Engineer: The target is a response regulator receiver domain-containing protein from Sphaerotilaceae.

Target sequence: MKVVVVEDSPLVRKHLLAALKEQPFLSVVGIAATEAEALCTVGLTRPHVVVLDLALASGSGLEVLRKLRMAGFGGTILVLSNREAEIYAPLCVQNGANAFYDKGREFERFLTDLNMLAEAPRLAASRPMTLGSLHLR

Starting minibinder: GSRRLTPEGREELERELREEAERLARAFTEDNLEAFVAAVERVNRLFDEFDDLDEEKRRKFISLVVAMLRRALARQ

The predicted pose of the binder on its target:
Amino acid sequence: MKVVVVEDSPLVRKHLLAALKEQPFLSVVGIAATEAEALCTVGLTRPHVVVLDLALASGSGLEVLRKLRMAGFGGTILVLSNREAEIYAPLCVQNGANAFYDKGREFERFLTDLNMLAEAPRLAASRPMTLGSLHLR
Amino acid sequence: GSRRLTPEGREELERELREEAERLARAFTEDNLEAFVAAVERVNRLFDEFDDLDEEKRRKFISLVVAMLRRALARQ
């Protein structure tokens, strides 16, 4: 299962990647720290899952989410964020996220769910890879 | 099937990839998602069509584009 990680904190990124390396059925095919890098990396690696941090400055993580869906990315988007879930989870779901996890409280649940997706590929409801629809959704 | 390239064809393909990297960077700095998606589609077609464009070359291309974007956005 191909995964792209969008995270701008070097320390958080290091911890997340270390945890993901312990998972035998997934491969991190790209890492991005900015909106531009995320869109390029996802478009050019065509992952099954994007792990997306909203803690990018000024809410640019919500913009990544929105633009990925507008560009026709059909894979799974899992948001992992320190932002308040009561406010931001509904916004993420509205913009097409499949799940929202509190980075501090739900990290283990996030890893469990991600591993279940990796071990049961049919549950990772992958749509056709992003081939670039000219029509925004 | 993927196609094989002559030395002249490889040089042309490398030039085409460099042009697409410039288009990706420009599309993003101009906030033009449609142009961005079109450039991504063209690059992916090239990598899907040519055996000479393997996974290592894909990773190098992404690194090039990321470096270009970091530089372009730092000036804003």
């Amino acid at each position: 299962m191909k995964v792209v990680v969008v995270e701008d904190s070097p320390l958080v990124r290091k911890h997340l990647l270390a945890a993901l390396k312990e998972q035998p059925f997934l491969s991190v095919v790209g890492i991005a720290a900015t909106e531009a890098e995320a869109l390029c990396t996802v478009g050019l690696t065509r992952p099954h899952v994007v792990v997306l941090d909203l803690a990018l400055a000024s809410g640019s993580g919500l913009e990544v989410l929105r633009k990925l869906r507008m560009a026709g990315f059909g894979g799974t988007i899992l948001v992992l964020s320190n932002r308040e879930a009561e406010i931001y989870a509904p916004l993420c779901v509205q913009n097409g996220a499949n799940a929202f996890y509190d980075k501090g409280r739900e990290f283990e649940r996030f890893l469990t769910d991600l591993n279940m997706l990796a071990e049961a590929p049919r549950l990772a409801a992958s749509r056709p890879m992003t081939l670039g629809s000219l029509h925004l959704r | 099937g993927s196609r094989r390239l002559t030395p002249e064809g490889r040089e042309e393909l490398e030039r085409e990839l460099r042009e697409e990297a410039e288009r990706l960077a420009r599309a993003f700095t101009e906030d033009n998602l449609e142009a961005f998606v079109a450039a991504v589609e063209r690059v992916n077609r090239l990598f899907d069509e040519f055996d000479d464009l393997d996974e290592e070359k894909r990773r190098k291309f992404i690194s090039l584009v990321v470096a270009m974007l970091r530089r372009a956005l730092a000036r804003q």

Analyst: All the structures and outcomes here are computational predictions, not measurements.

Engineer: In the model, does the binder substitution p.Glu41Leu tighten or loosen the complex?

Analyst: It loosens the modelled complex greatly, leaving no reliable binding pose. Binder Glu41, in helix 2, has no steady target contact beforehand, so the contacts don't explain the cost of replacing its charge with a hydrophobic group. The starting design stays.

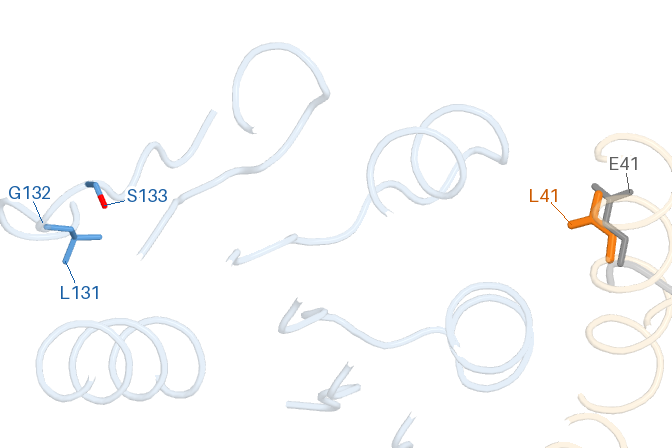
Binder p.Glu41Leu, with the old side chain gray, the new one orange, and target Leu131, Gly132 and Ser133 blue. Here and below, any dashes link polar atoms that lie close in one sampled model; the description keeps to bonds found in a majority of the models.

Engineer: With p.Phe28Tyr, p.Leu64Phe and p.Met68Arg, would you call the result a stronger or weaker binder?

Analyst: Stronger, by prediction, and all three carry forward in the running best. In helix 1, binder Tyr28 keeps phenylalanine's packing against target Glu35, Ala36 and Leu39, and adds a hydrogen bond to Glu35. Binder positions 64 and 68, in helix 3, make no steady target contact before or after. A hydroxyl suits a neighbouring carboxylate, but this design cannot assign credit to one substitution.

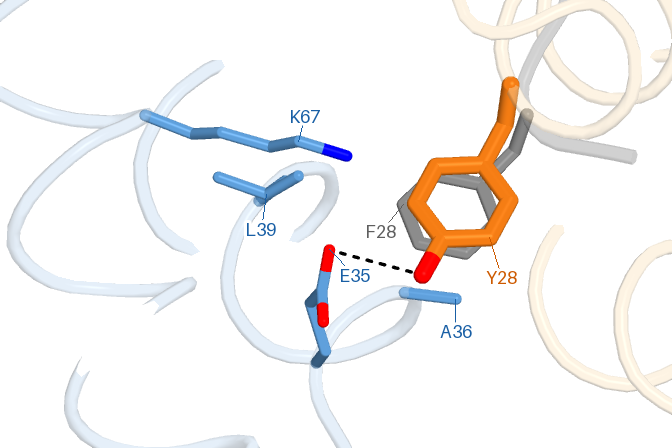
Binder p.Phe28Tyr with target Glu35, Ala36, Leu39 and Lys67.

Engineer: Would p.Glu41Asp bind better or worse than the running best?

Analyst: About the same in the prediction, so it isn't kept. Neither acid contacts the target steadily. Given the leucine result, charge or polarity may matter more here than length.

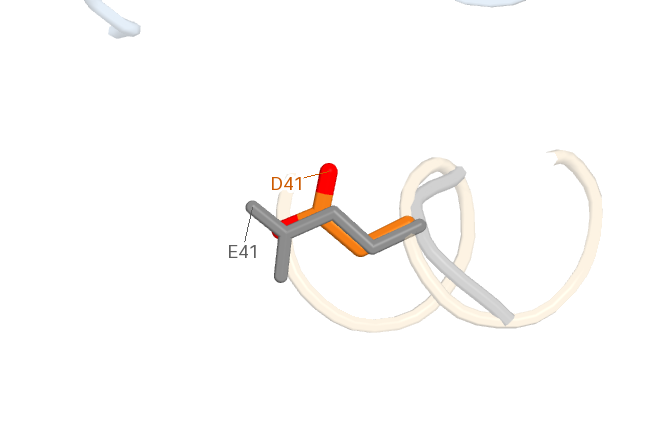
Binder p.Glu41Asp, with no target residue near enough to draw.

Engineer: Does a design with p.Arg58Lys, p.Val66Gly and p.Leu73Glu bind less or more avidly?

Analyst: Less avidly, the model predicts, so it is dropped. All three sit in binder helix 3. Lys58 loses arginine's hydrogen bond to the backbone of target Leu44, and Gly66 only grazes target Glu37, where valine packed. Glycine may also destabilize the helix. Binder Glu73 gains hydrogen bonds to target Thr34 and the Ala36 backbone, apparently without making up the difference.

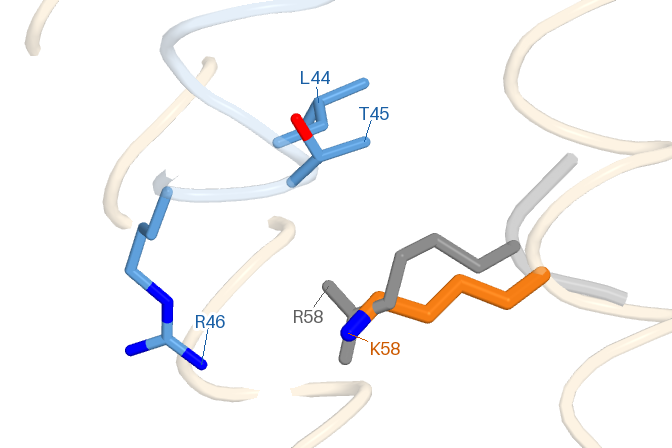
Binder p.Arg58Lys with target Leu44, Thr45 and Arg46.

Engineer: Does p.Phe36Arg damage the interface?

Analyst: Yes, predicted binding suffers badly, and no dependable pose emerges. Binder Phe36, in helix 2, rests against target Leu39 and Cys40. That nonpolar patch probably accommodates a ring far more readily than a charge. Phe36 stays.

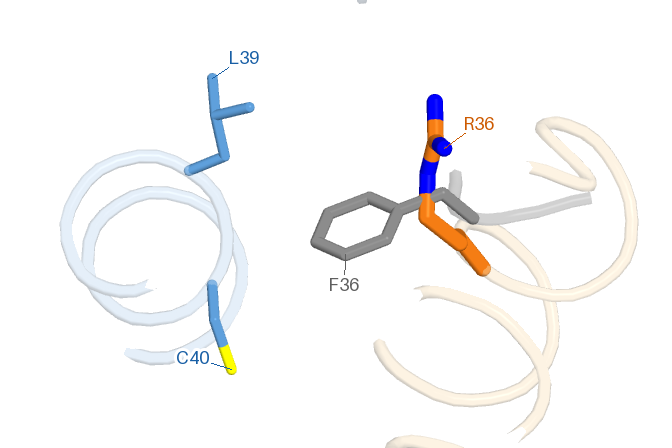
Binder p.Phe36Arg with target Leu39 and Cys40.

Engineer: Does p.Ile62Val tighten or loosen the complex?

Analyst: Neither; modelled binding is about unchanged. In helix 3, binder Ile62 touches target Thr41 and Leu44, while the shorter valine keeps only Leu44. That contact, with some new packing elsewhere, may suffice. The running best keeps isoleucine.

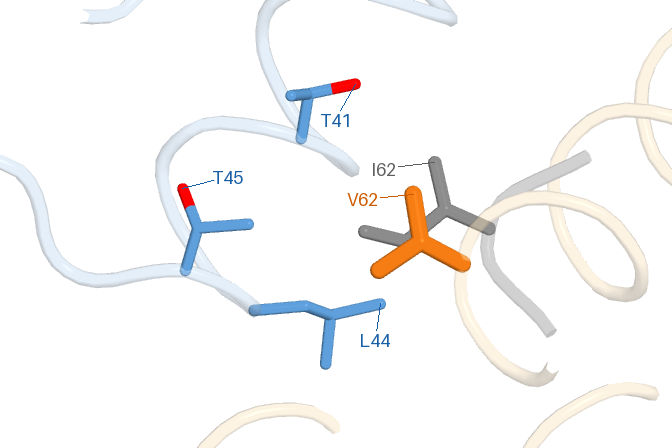
Binder p.Ile62Val with target Thr41, Leu44 and Thr45.

Engineer: Would p.Asp31Gln, p.Val66Asn and p.Leu73Phe make a stronger or weaker binder?

Analyst: A weaker one, as computed, and none is kept. In a binder loop, neutral Gln31 gives up aspartate's salt bridge to target Lys67. Binder Asn66 still lies against target Glu37, and Phe73, like leucine, hardly reaches target Ala36. The lost charge pair is a plausible cause, though it isn't isolated.

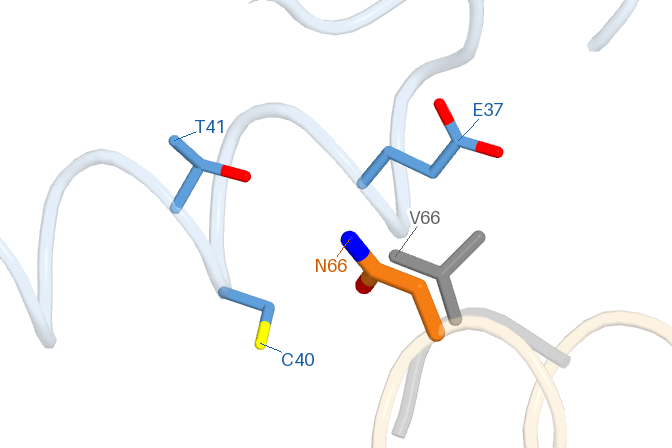
Binder p.Val66Asn with target Glu37, Cys40 and Thr41.

Engineer: Would p.Tyr28Leu bind better or worse than the running best?

Analyst: Neither; predicted binding is similar. Leucine keeps the packing on target Ala36 and Leu39 but loses the contacts with Glu35, hydrogen bond included. That bond therefore seems dispensable here, although Tyr28 remains in the running best.

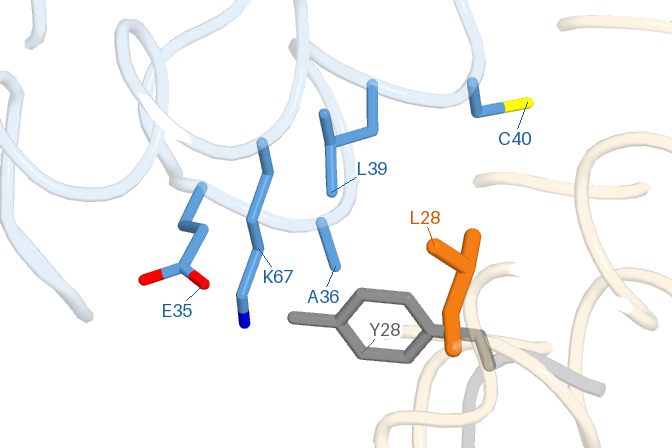
Binder p.Tyr28Leu with target Glu35, Ala36, Leu39, Cys40 and Lys67.

Engineer: Do p.Tyr28Met, p.Phe36Leu and p.Val66Asn together bind less or more avidly?

Analyst: Less avidly in the model, so they are set aside. Binder Met28 loses target Glu35 and Leu39, touching Ala36 and Cys40. Binder Leu36 keeps target Leu39 but loses Cys40, and Asn66 only brushes target Glu37 and Thr41. Thinner packing across all three helices may be responsible.

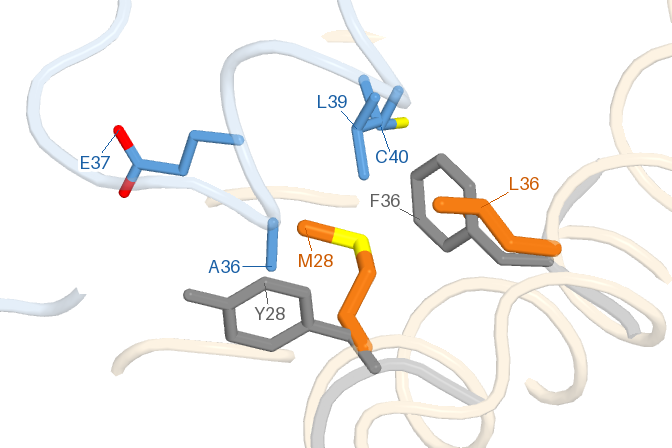
Binder p.Tyr28Met and p.Phe36Leu with target Ala36, Glu37, Leu39 and Cys40, the old binder laid onto the new pose.

Engineer: Do p.Leu33Lys, p.Phe36Trp and p.Val66Gln damage the interface?

Analyst: Yes, binding is expected to suffer greatly, and none carries forward. In helix 2, binder Lys33 still meets target Met70, and Trp36 still covers target Leu39 and Cys40. Binder Gln66 even adds hydrogen bonds to target Thr41 and the Ile31 backbone. Binder Val37 loses target Ala71, but the contacts don't readily explain so large a decline.

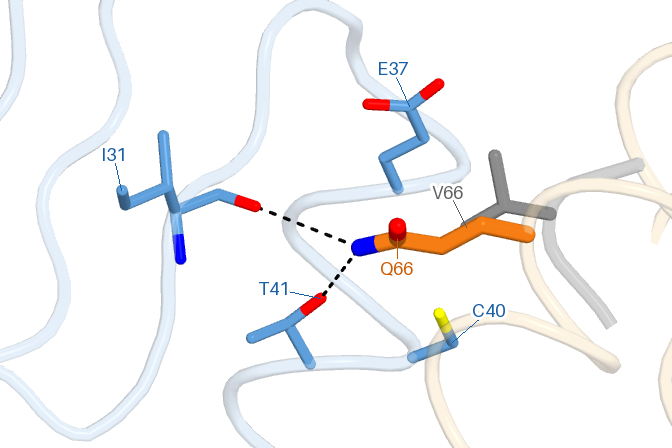
Binder p.Val66Gln with target Ile31, Glu37, Cys40 and Thr41.

Engineer: Does p.Arg59Ala tighten or loosen the complex?

Analyst: It tightens the modelled complex greatly and joins the running best. Neither residue at this helix 3 position contacts the target steadily, so the effect looks indirect. Binder Leu33, Val40 and Ile62 gain packing on target Lys67, Leu44 and Thr45, respectively, while binder Tyr28, Val37 and Asn44 lose it on Leu39, Ala71 and Arg46. Removing a long, positive side chain may let the binder settle differently.

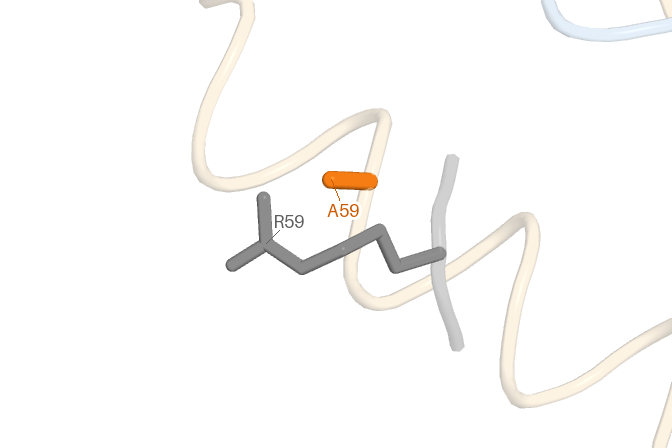
Binder p.Arg59Ala, with no target residue near enough to draw.

Engineer: Would p.Tyr28His give a stronger or weaker binder?

Analyst: Neither; the prediction is comparable, and tyrosine stays. Histidine's ring lies against target Glu35 and Ala36 without the hydrogen bond, again suggesting that the bond is optional.

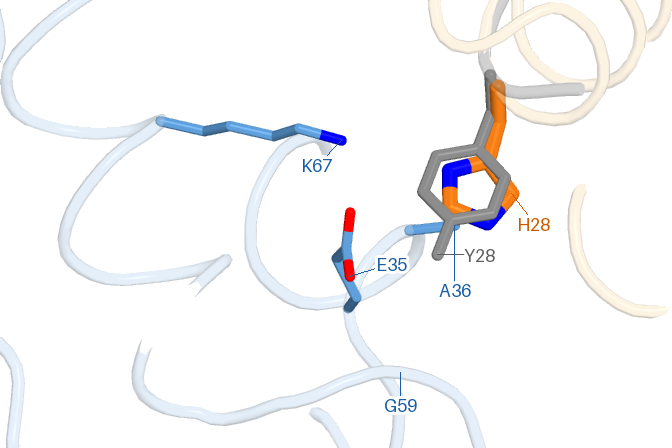
Binder p.Tyr28His with target Glu35, Ala36, Gly59 and Lys67.

Engineer: Would p.Arg58Leu bind better or worse than the running best?

Analyst: About the same, as modelled, so it isn't adopted. Binder Arg58 now only skims target Leu44, and leucine makes no steady contact, so there is probably little to lose.

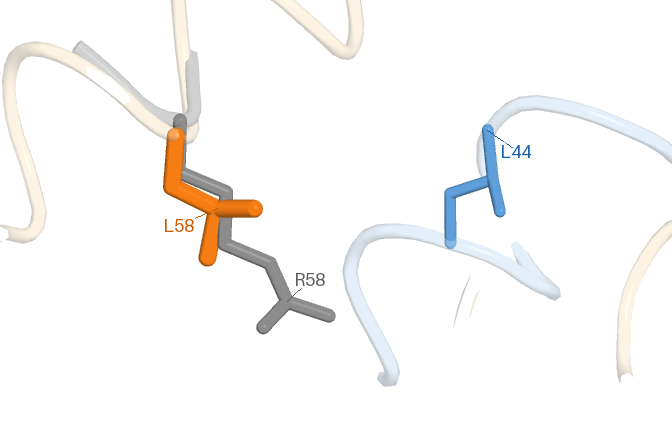
Binder p.Arg58Leu with target Leu44.

Engineer: Does a design with p.Asp31Glu, p.Val40Tyr and p.Val65Leu bind less or more avidly?

Analyst: Far less avidly by prediction, with no trustworthy pose, so it is dropped. In the running best, Asp31 pairs with target Lys67, Val40 in helix 2 fits against target Gly43 and Leu44, and Val65 in helix 3 also meets Leu44. Each replacement is larger, so crowding is plausible, but none can be blamed alone.

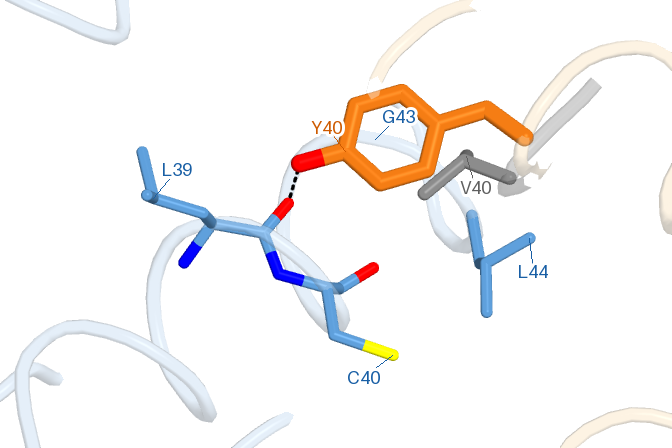
Binder p.Val40Tyr with target Leu39, Cys40, Gly43 and Leu44.

Engineer: Do p.Tyr28Lys, p.Arg58Phe and p.Leu73Trp damage the interface?

Analyst: Yes, computed binding suffers severely, and the running best stands. Lysine replaces the ring beside target Glu35 and Ala36, while bulky aromatics replace residues that scarcely touch target Leu44 and Ala36. The model cannot place this binder reliably, so no new contacts reveal the cause.

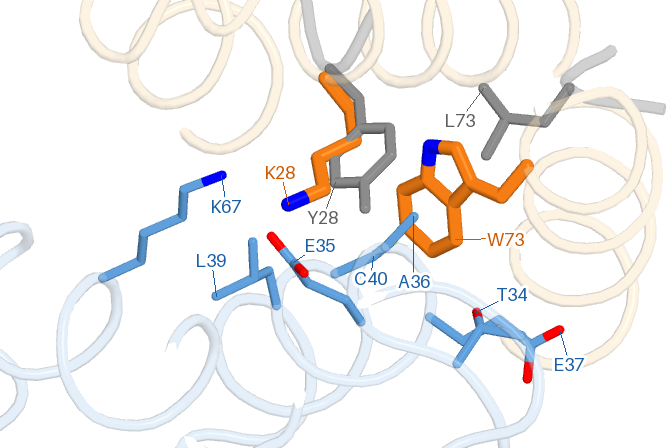
Binder p.Tyr28Lys and p.Leu73Trp laid onto the earlier design's pose, with target residues including Thr34, Glu35, Ala36 and Leu39.

Engineer: Does p.Tyr28Phe tighten or loosen the complex?

Analyst: It loosens the predicted complex greatly, so Tyr28 stays. Phenylalanine packs against target Glu35, Ala36 and Leu39 but lacks the hydrogen bond to Glu35. That alone cannot explain the result, since leucine and histidine lose the bond too. Binder Arg58 also ends up near target Arg46, so repulsion between positive charges may contribute.

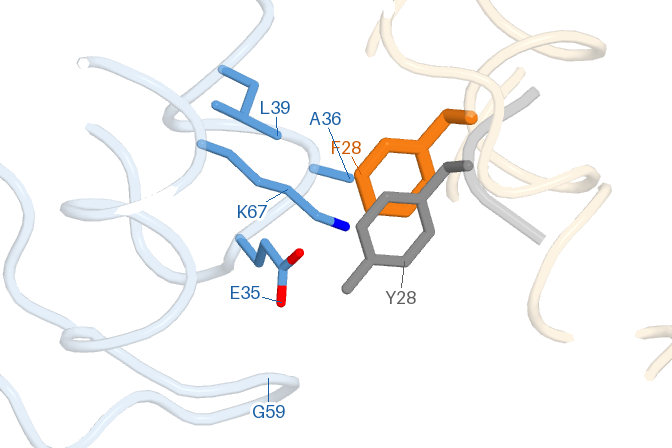
Binder p.Tyr28Phe with target Glu35, Ala36, Leu39, Gly59 and Lys67.

Engineer: Would p.Ser63Ala make a stronger or weaker binder?

Analyst: Neither; expected binding is comparable, and serine stays. This helix 3 position has no steady target contact with either residue, so its hydroxyl probably contributes little.

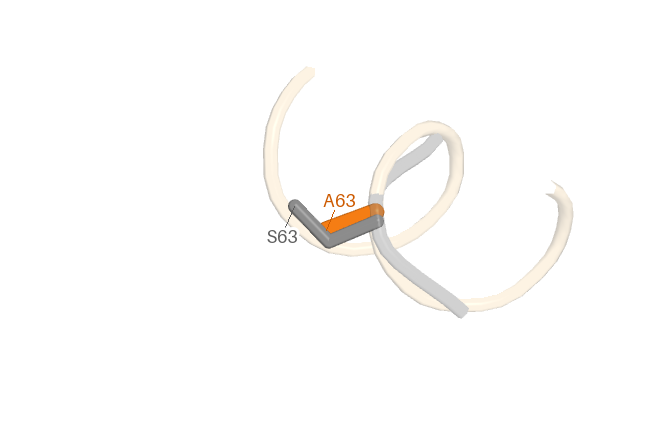
Binder p.Ser63Ala, with no target residue near enough to draw.

Engineer: Which design is best overall?

Analyst: The one carrying p.Phe28Tyr, p.Arg59Ala, p.Leu64Phe and p.Met68Arg, which is predicted to bind far better than the start.

Final sequence: GSRRLTPEGREELERELREEAERLARAYTEDNLEAFVAAVERVNRLFDEFDDLDEEKRAKFISFVVARLRRALARQ

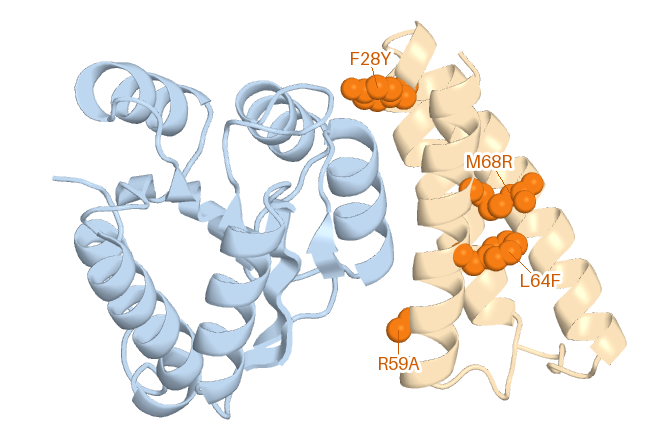
The final complex, target pale blue and binder pale orange, with side chains that differ from the start as orange spheres.

Engineer: What does this target want from a binder?

Analyst: The predictions favor a nonpolar centre. Binder Phe36 covers target Leu39 and Cys40, and binder Val40, Val43, Ile62 and Val65 surround target Leu44, with valine also acceptable at 62. Binder Leu33, Val66 and Leu69 extend the packing to target Met70, Glu37 and Ala36, respectively.

Around that centre they favor complementary polar groups. Binder Asp31, Glu41 and Arg70 form salt bridges with target Lys67, Arg46 and Glu37 in the final model, and binder Asn44 hydrogen-bonds to the backbone of target Gly43. Tyrosine suits binder position 28, with histidine or leucine comparable where tried, and alanine is much preferred to arginine at 59 despite making no steady contact.

The predictions argue against binder Arg36, Leu41 and a return to Phe28. Less certainly, because those substitutions come in groups, they discourage losing Asp31, enlarging Val40 or replacing Val66.